Mutating a minibinder against a putative gamma-glutamylcyclotransferase

The target is a putative gamma-glutamylcyclotransferase from a Rhodospirillales bacterium: MGVTFFFYGTLTDPDVLASVVGRSVPAADRRRACLDGYRRVARDGASYPILVPDPAARVDGVLVSGLDARDRIRLQRFEGPDYWVDRLSVQGPGGRAVTACVFMPQPWVRGSAEPWDLATWRRRHKRRYIARLRAFGMCDPD

The starting binder, our first reference, is: MTLKEMREKFSKDQFVLSLQKKFIENPDFTKEDLKEAIKILEKIKEENPDFNNPDHDRQAKTLKKEL

Co-folded model of the target and the binder:
Amino acid sequence: MGVTFFFYGTLTDPDVLASVVGRSVPAADRRRACLDGYRRVARDGASYPILVPDPAARVDGVLVSGLDARDRIRLQRFEGPDYWVDRLSVQGPGGRAVTACVFMPQPWVRGSAEPWDLATWRRRHKRRYIARLRAFGMCDPD
Amino acid sequence: MTLKEMREKFSKDQFVLSLQKKFIENPDFTKEDLKEAIKILEKIKEENPDFNNPDHDRQAKTLKKEL
């Protein structure tokens, strides 16, 4: 039985996602979605974002389905101890509500005042980020 | 969070994961940060010879290559 995650940061990029889960995730399993009640901001000292509660805001992201237990373990190891998993109602395709897992920052994680933007991240950071991600052996030796 | 703060806050296994993420995500990770991170990883292994974490050994090798 698979799980569905809502991603709002670097894992929305198919190359980052593939590097973490160890396979290319089909486009049919990656659908646009939106999470109300949060805004996306840059994290202090990082090139990826966090969510901050904001009743007037919303965050565009991606619902990824068909993730198995091993995928969840890999995602949690990638996100590390600064994040925990919550289950939230996300507005999916056609405006339908979908309950999805979402990585939420732990209380000690600080956001900046600066909004975070995927297109800017892709231009400024993606090449280095992917190279470093792969260098740390996201390849599973099995 | 600084490398010292991470070492104080996290368990050995959590530190390894947090360091990996910090290196990947921080565009301003300096050579001094690399040297400090390597020293911490080496000290963890020195103080805990039975510490069995494949990510620790891989990270130590990877960070040394970046110097």
């Amino acid at each position: 039985m698979g799980v569905t995650f809502f991603f709002y940061g670097t894992l929305t990029d198919p190359d980052v996602l593939a590097s973490v889960v160890g396979r290319s995730v089909p486009a049919a399993d990656r659908r646009r979605a939106c999470l109300d009640g949060y805004r996306r901001v840059a994290r202090d000292g990082a090139s990826y974002p966090i969510l901050v509660p904001d009743p007037a805001a919303r965050v565009d992201g991606v619902l990824v389905s068909g993730l198995d237990a091993r995928d969840r373990i890999r995602l949690q190891r990638f996100e590390g101890p600064d994040y925990w998993v919550d289950r939230l109602s996300v507005q999916g395709p056609g405006g339908r509500a979908v309950t999805a897992c979402v990585f939420m920052p732990q209380p000690w994680v600080r956001g900046s005042a600066e909004p975070w933007d995927l297109a800017t991240w892709r231009r400024r950071h993606k090449r280095r980020y992917i190279a470093r991600l792969r260098a740390f052996g996201m390849c599973d030796p099995d | 969070m600084t490398l010292k703060e991470m070492r104080e806050k996290f368990s050995k296994d959590q530190f390894v994961l947090s360091l990996q993420k910090k290196f990947i995500e921080n565009p301003d990770f300096t050579k001094e940060d690399l040297k400090e991170a390597i020293k911490i990883l080496e000290k963890i292994k020195e103080e805990n010879p039975d510490f069995n974490n494949p990510d620790h050994d891989r990270q130590a090798k990877t960070l040394k290559k970046e110097l």

Every structure here is predicted, and every verdict on binding is computed from those structures, not measured.

1. Does alanine in place of Lys9, together with leucine in place of Phe23, make the binder hold the target better? No, predicted binding is far worse. Lys9, in the binder's first helix, lies against the target's Trp108, and alanine loses that contact. Phe23, in the second helix, meets the target's Arg132 and Phe136, with a backbone hydrogen bond to Arg132; leucine keeps only Phe136. Other links to the target's Tyr48, His125 and Arg132 go too. Either mutation could be responsible.

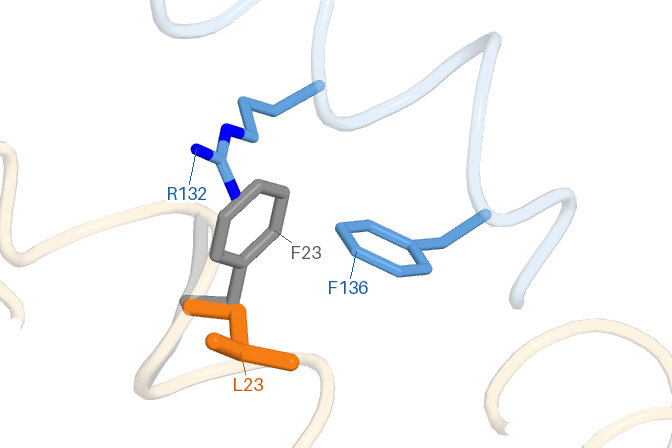
Leucine in place of Phe23 near Arg132 and Phe136, with the old side chain gray, the new one orange and the target's residues blue. Only one of the repeated predictions is pictured each time, with dashes for its possible hydrogen bonds; the text counts only contacts that most of the models share.

2. Does phenylalanine in place of Gln14 sacrifice binding strength? Yes, a great deal is predicted to be lost. Gln14, in the second helix, rests against the target's Pro81. The mutant cannot be placed on the target with confidence, so its contacts are uncertain. A bulky ring may simply not fit here.

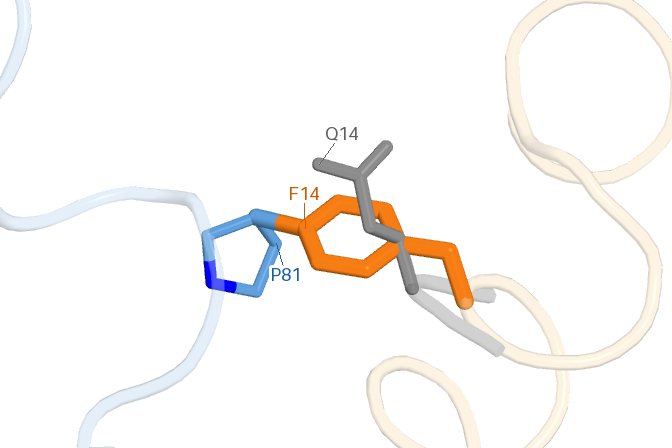
Phenylalanine in place of Gln14, beside the target's Pro81.

3. Is isoleucine in place of Met1 harmful or helpful? Harmful, according to the prediction. Met1, at the tip of the binder's chain, touches the target's Trp108, whereas the shorter, branched isoleucine finds no lasting partner. Farther off, the binder's Lys21 loses its hydrogen bond to Tyr48 and its Leu63 leaves Phe136, so the cost may not be purely local.

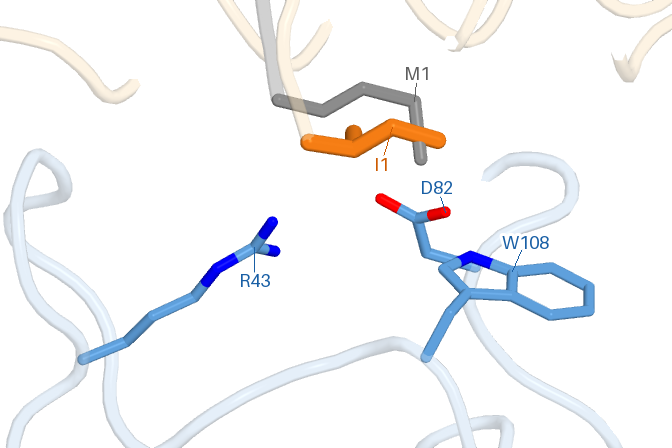
Isoleucine in place of Met1, with the target's Arg43, Asp82 and Trp108.

4. Does asparagine in place of Gln14 improve binding? No, predicted binding stays about the same, and the reference is unchanged. Asparagine offers the same amide on a shorter stalk and still meets the target's Pro81. Set beside the phenylalanine mutant, this suggests that the position suits a modest polar side chain better than a large aromatic one.

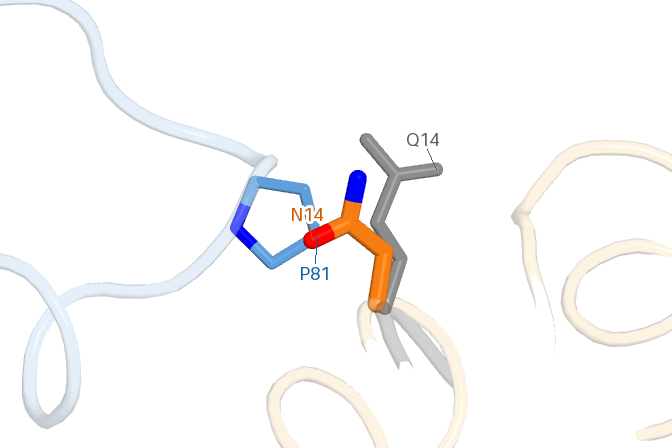
Asparagine in place of Gln14, beside the target's Pro81.

5. Do isoleucine in place of Leu17 and valine in place of Ile24 cost binding strength? Yes, the modelled loss is large. Both positions are in the second helix. Ile17 keeps the target's Arg77 and adds Pro81, while Val24 still meets Tyr129, Arg132 and Leu133. However, the binder's Gln14 leaves Pro81, and its Lys21 leaves Phe78 and approaches the like-charged Arg43. Small changes in nonpolar shape may reseat the helix, though the two mutations cannot be judged separately.

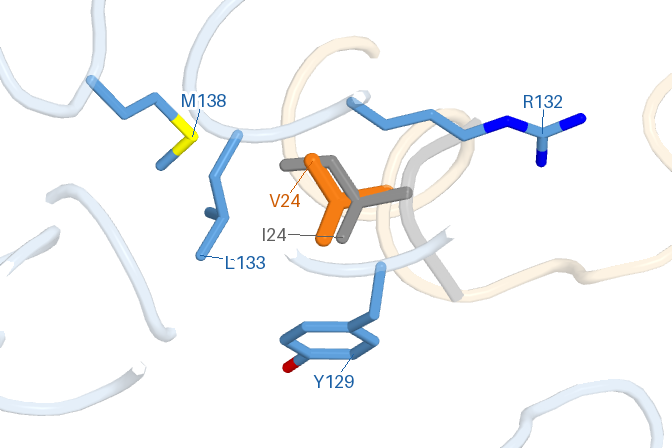
Valine in place of Ile24, among the target's Tyr129, Arg132, Leu133 and Met138.

6. Is serine in place of Glu25 harmful or helpful? Helpful, the prediction says, and this mutant becomes the reference. At the end of the second helix, Glu25 touches the target's Ala46 and Tyr48 and hydrogen-bonds to Tyr48. Serine gives up Ala46 and that bond, but keeps the backbone hydrogen bonds with Ser47, stays against Tyr48 and adds Tyr129. In the binder's next loop, Asn26 reaches Gly45, and Pro27 meets Ala46 and makes a backbone hydrogen bond to Arg128. The smaller side chain may let this loop settle closer, outweighing hydrogen bonds lost from the binder's Lys21, Asn26 and Thr62.

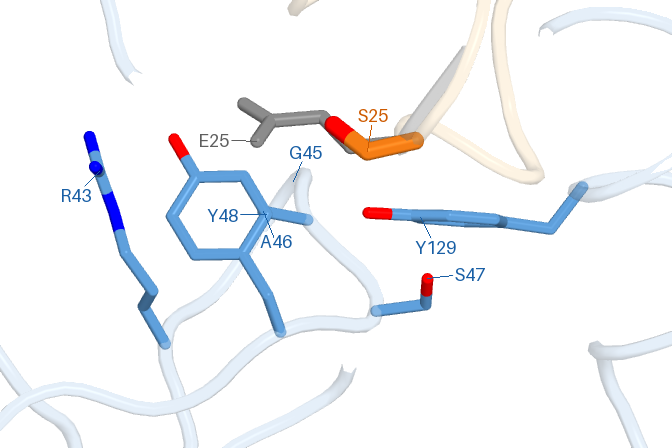
Serine in place of Glu25, near the target's Gly45, Ala46, Ser47, Tyr48 and Tyr129.

7. Do alanine in place of Ser18 and tyrosine in place of Lys21 make the binder bind better? No, computed binding falls sharply. Both sit in the second helix, where alanine touches the target's Pro81 just as serine does. Lys21 lies along Tyr48 and Phe78 and holds Glu79 through a salt bridge and a hydrogen bond to its backbone. Tyrosine keeps Tyr48 but trades the rest for contact with Tyr83 and a hydrogen bond to Arg43. Losing the charge pair is the likelier cause.

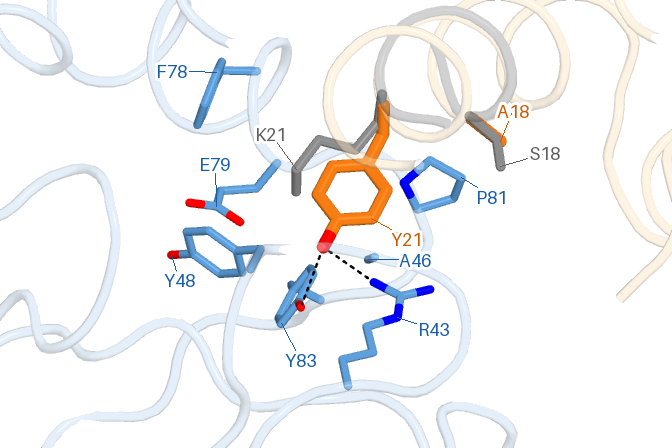
Tyrosine in place of Lys21 and alanine in place of Ser18, with the target's Arg43, Tyr48, Phe78, Glu79, Pro81 and Tyr83.

8. Do aspartate in place of Asn53 and valine in place of Gln59 sacrifice strength? No, predicted strength improves, and both mutations join Ser25 in the new reference. Position 53, in a binder loop, has no stable target contact before or after. Position 59, in the fourth helix, stays against the target's Phe136, and nonpolar valine may suit that ring better than an amide does. The binder's Thr62 also regains its hydrogen bond to the backbone of Ala135. Neither mutation can claim the gain alone.

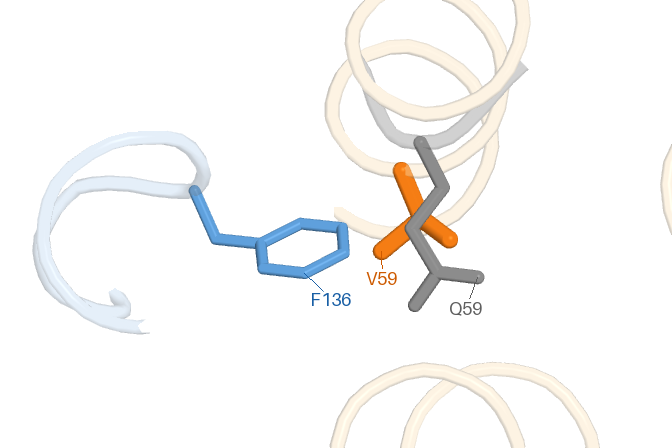
Valine in place of Gln59, beside the target's Phe136.

9. Is the pairing of tryptophan in place of Phe10 with glutamate in place of Lys21 harmful or helpful? Very harmful, in the model. Tryptophan, in the loop after the first helix, keeps phenylalanine's contacts with the target's Pro81 and Trp108. Glu21 hydrogen-bonds to Tyr48, but loses Phe78 and Glu79 and brings a negative charge close to Asp82. This acidic stretch of the target probably prefers lysine, although the larger ring at position 10 may share the blame.

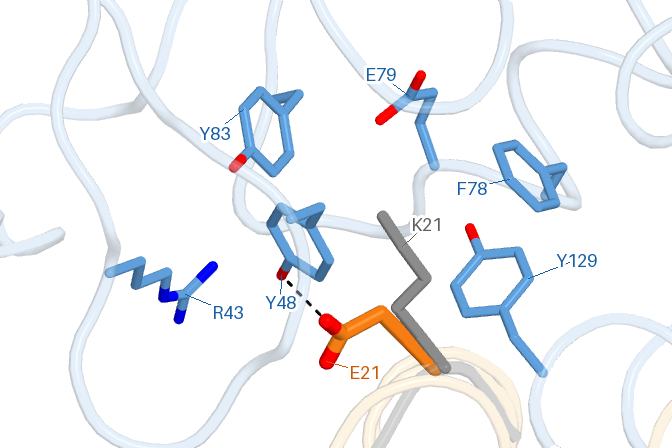
Glutamate in place of Lys21, with the target's Tyr48, Phe78, Glu79 and Tyr83.

10. Does glutamate in place of Gln20 strengthen binding? No, the mutant is predicted to bind worse. Gln20, in the second helix, leans on the target's Phe136. Glutamate keeps that contact and adds Met138, while the binder's Thr62 loses its hydrogen bond to Ala135. The two side chains have nearly the same shape, so the likely problem is a negative charge held against nonpolar neighbors.

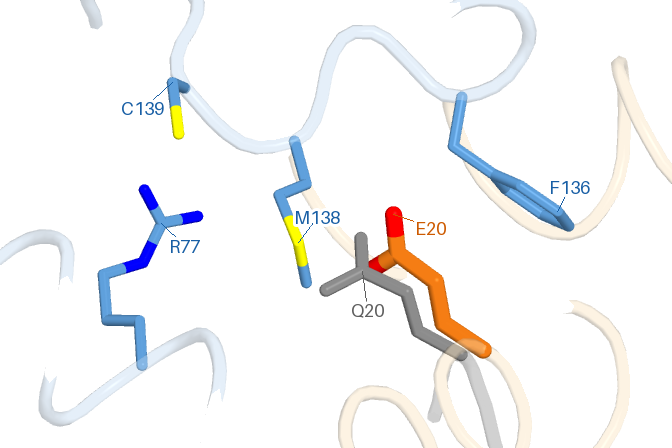
Glutamate in place of Gln20, near the target's Arg77, Phe136 and Met138.

11. Do arginine in place of Gln20 and isoleucine in place of Asp57 give up any strength? No, predicted strength is about preserved, and the reference stands. Arginine also meets the target's Phe136 and Met138, but its long chain carries the charged tip to a hydrogen bond with the backbone of Arg77. Position 57, in the fourth helix, has no lasting target contact in either form. The binder's Asp53 gains a salt bridge with Arg77, yet these additions bring no clear benefit.

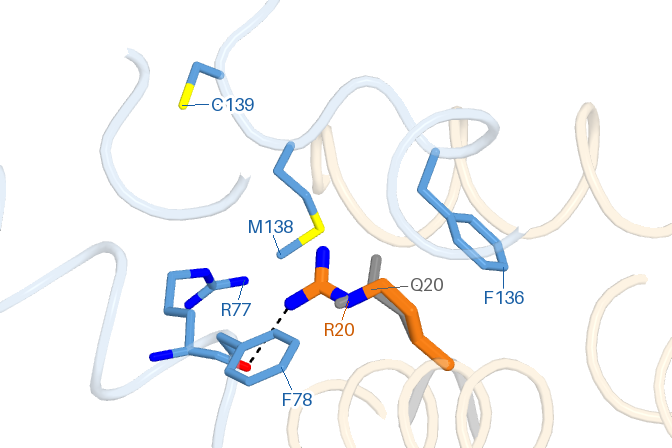
Arginine in place of Gln20, with the target's Arg77, Phe136 and Met138.

12. Are leucine in place of Phe10 and asparagine in place of Leu17 harmful or helpful? The pair is predicted to do considerable harm. Leucine loses the ring's hold on the target's Pro81 and Trp108. Leu17 rests against Arg77, whereas the polar asparagine only grazes Arg77, Gly80 and Pro81. The binder's Lys9 also leaves Trp108, and its Lys21 leaves Phe78. Both mutations remove nonpolar contact, and either could explain the decline.

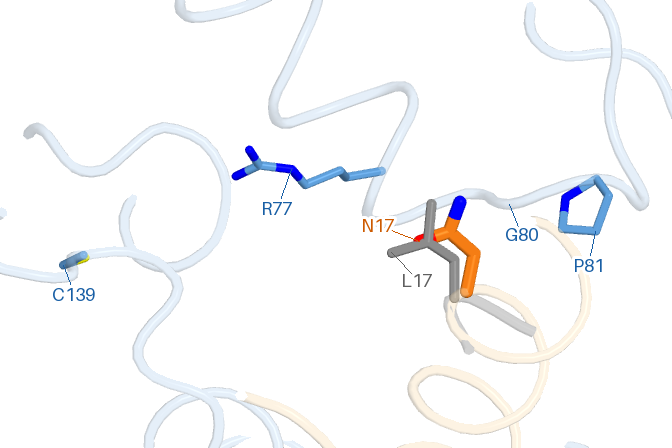
Asparagine in place of Leu17, near the target's Arg77, Gly80 and Pro81.

13. Do glutamate in place of Phe10 and phenylalanine in place of Gln20 give better binding? No, it is expected to be much weaker. Glu10 abandons the target's Pro81 and Trp108 and sits near the like-charged Asp82. Phe20 meets Leu133 as well as Phe136, but may crowd its neighbors, since the binder's Phe23 loses Phe136 and its Ile24 loses Leu133. New bonds from the binder's Arg58 to Gly137, Asp140 and Asp142 do not make up for the damage, whichever mutation causes it.

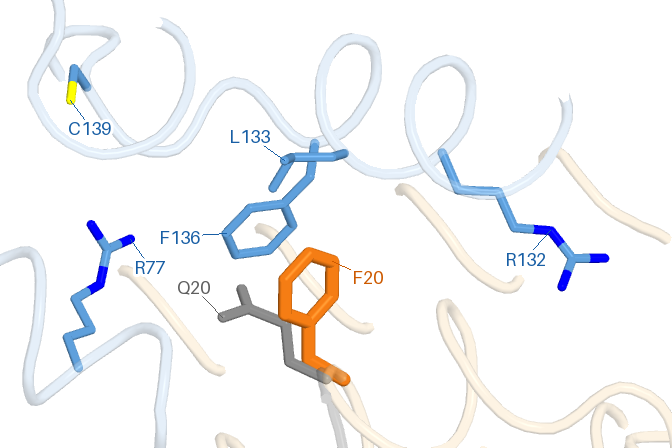
Phenylalanine in place of Gln20, with the target's Arg132, Leu133 and Phe136.

14. Does alanine in place of Ser18, on its own, sacrifice strength? No, computed strength holds about level, so the reference keeps serine. Alanine still touches the target's Pro81, and the binder's Met1 settles against Trp108. The hydroxyl appears dispensable, which points to the tyrosine at position 21 as the source of the loss in mutant 7.

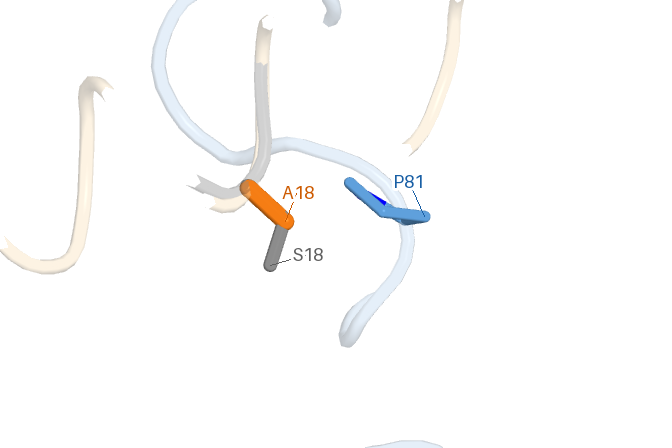
Alanine in place of Ser18, beside the target's Pro81.

15. Are glutamine in place of Asn26 and serine in place of Arg58 harmful or helpful? Neither, by prediction, and they are not carried forward. The loop residue at 26 exchanges contact with the target's Gly45 for a backbone hydrogen bond to Arg132. In the fourth helix, Ser58 loses arginine's hydrogen bond to the backbone of Phe136, and the binder's Leu63 leaves that same residue. These contacts may matter little, or the gain and losses may cancel.

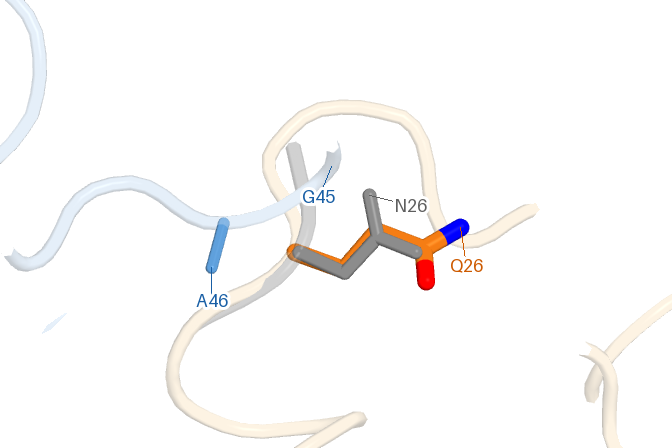
Glutamine in place of Asn26, near the target's Gly45 and Ala46.

16. Do glutamate in place of Met1 and glutamate in place of Ile24 tighten binding? No, predicted binding drops steeply. Met1 only brushes the target's Trp108 in this reference, and Glu1 has no regular partner. Glu24 keeps isoleucine's neighbors, Tyr129, Arg132, Leu133 and Phe136, but puts a charge into a largely nonpolar patch, which is probably the greater cost. The binder's Lys21 also leaves Phe78, and a new salt bridge from its Lys9 to Asp82 does not compensate.

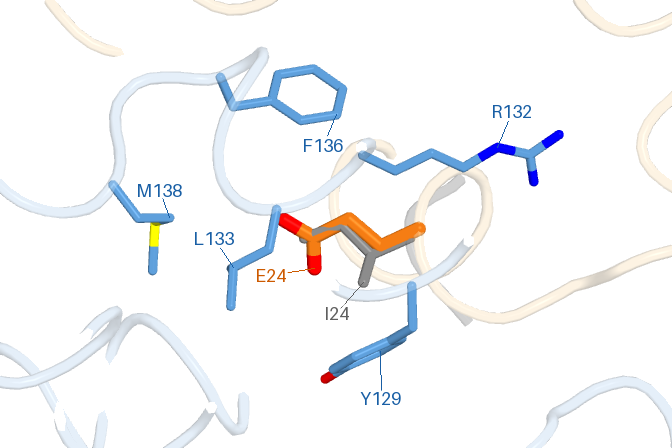
Glutamate in place of Ile24, among the target's Tyr129, Arg132, Leu133 and Phe136.

17. Do aspartate in place of Leu17 and serine in place of Pro27 sacrifice strength? Yes, heavily, in the prediction. Aspartate still touches the target's Arg77 but forms no salt bridge with it, so leucine's nonpolar surface is surrendered for little return. Pro27 lies against Ala46 and His125, while serine just skims Arg128, and the binder's Asn26 loses Gly45. Removing the rigid proline may loosen this loop, but the two effects cannot be separated.

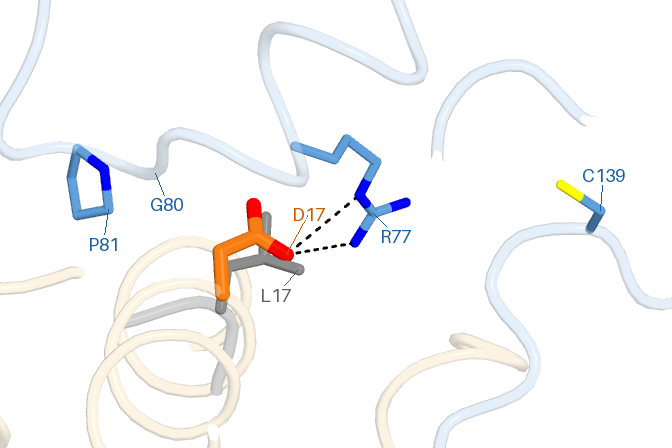
Aspartate in place of Leu17, near the target's Arg77, Gly80 and Pro81.

The best design is mutant 8, with serine in place of Glu25, aspartate in place of Asn53 and valine in place of Gln59. It is predicted to bind far better than the starting binder, and its interface is modelled with confidence. Its sequence is: MTLKEMREKFSKDQFVLSLQKKFISNPDFTKEDLKEAIKILEKIKEENPDFNDPDHDRVAKTLKKEL

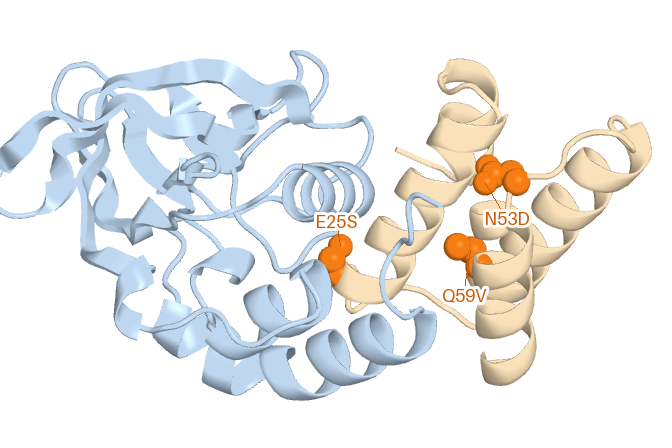
The whole final complex, with the target pale blue, the binder pale orange and the side chains that differ from the start as orange spheres.

What does this target want from a binder? The predictions favor a second helix that carries most of the interface: leucine at 17 against the target's Arg77, lysine at 21 paired with Glu79, phenylalanine at 23 against Arg132 and Phe136, and isoleucine at 24 in the patch around Tyr129 and Leu133. At 25 they favor a small serine over glutamate, with its backbone bonded to the target's Ser47. On either side of this helix, they favor keeping Phe10 against the target's Pro81 and Trp108, and Pro27 against Ala46 and His125. The binder's fourth helix adds a salt bridge from Asp55 to Arg77 and gathers Val59, Thr62 and Leu63 around Phe136. Apart from Ser25, most of these preferences are inferred from paired mutations or from contacts alone.

The predictions tolerate asparagine at 14 and alanine at 18 and, in the pairs tried, arginine at 20 and changes at 26, 57 and 58. They disfavor a bulky ring at 14, isoleucine at 1 and glutamate at 20. With less certainty, they also argue against acidic residues at 10 or 21 near the target's Asp82, polar or charged residues at 17 or 24, and even modest reshaping of those two nonpolar side chains together.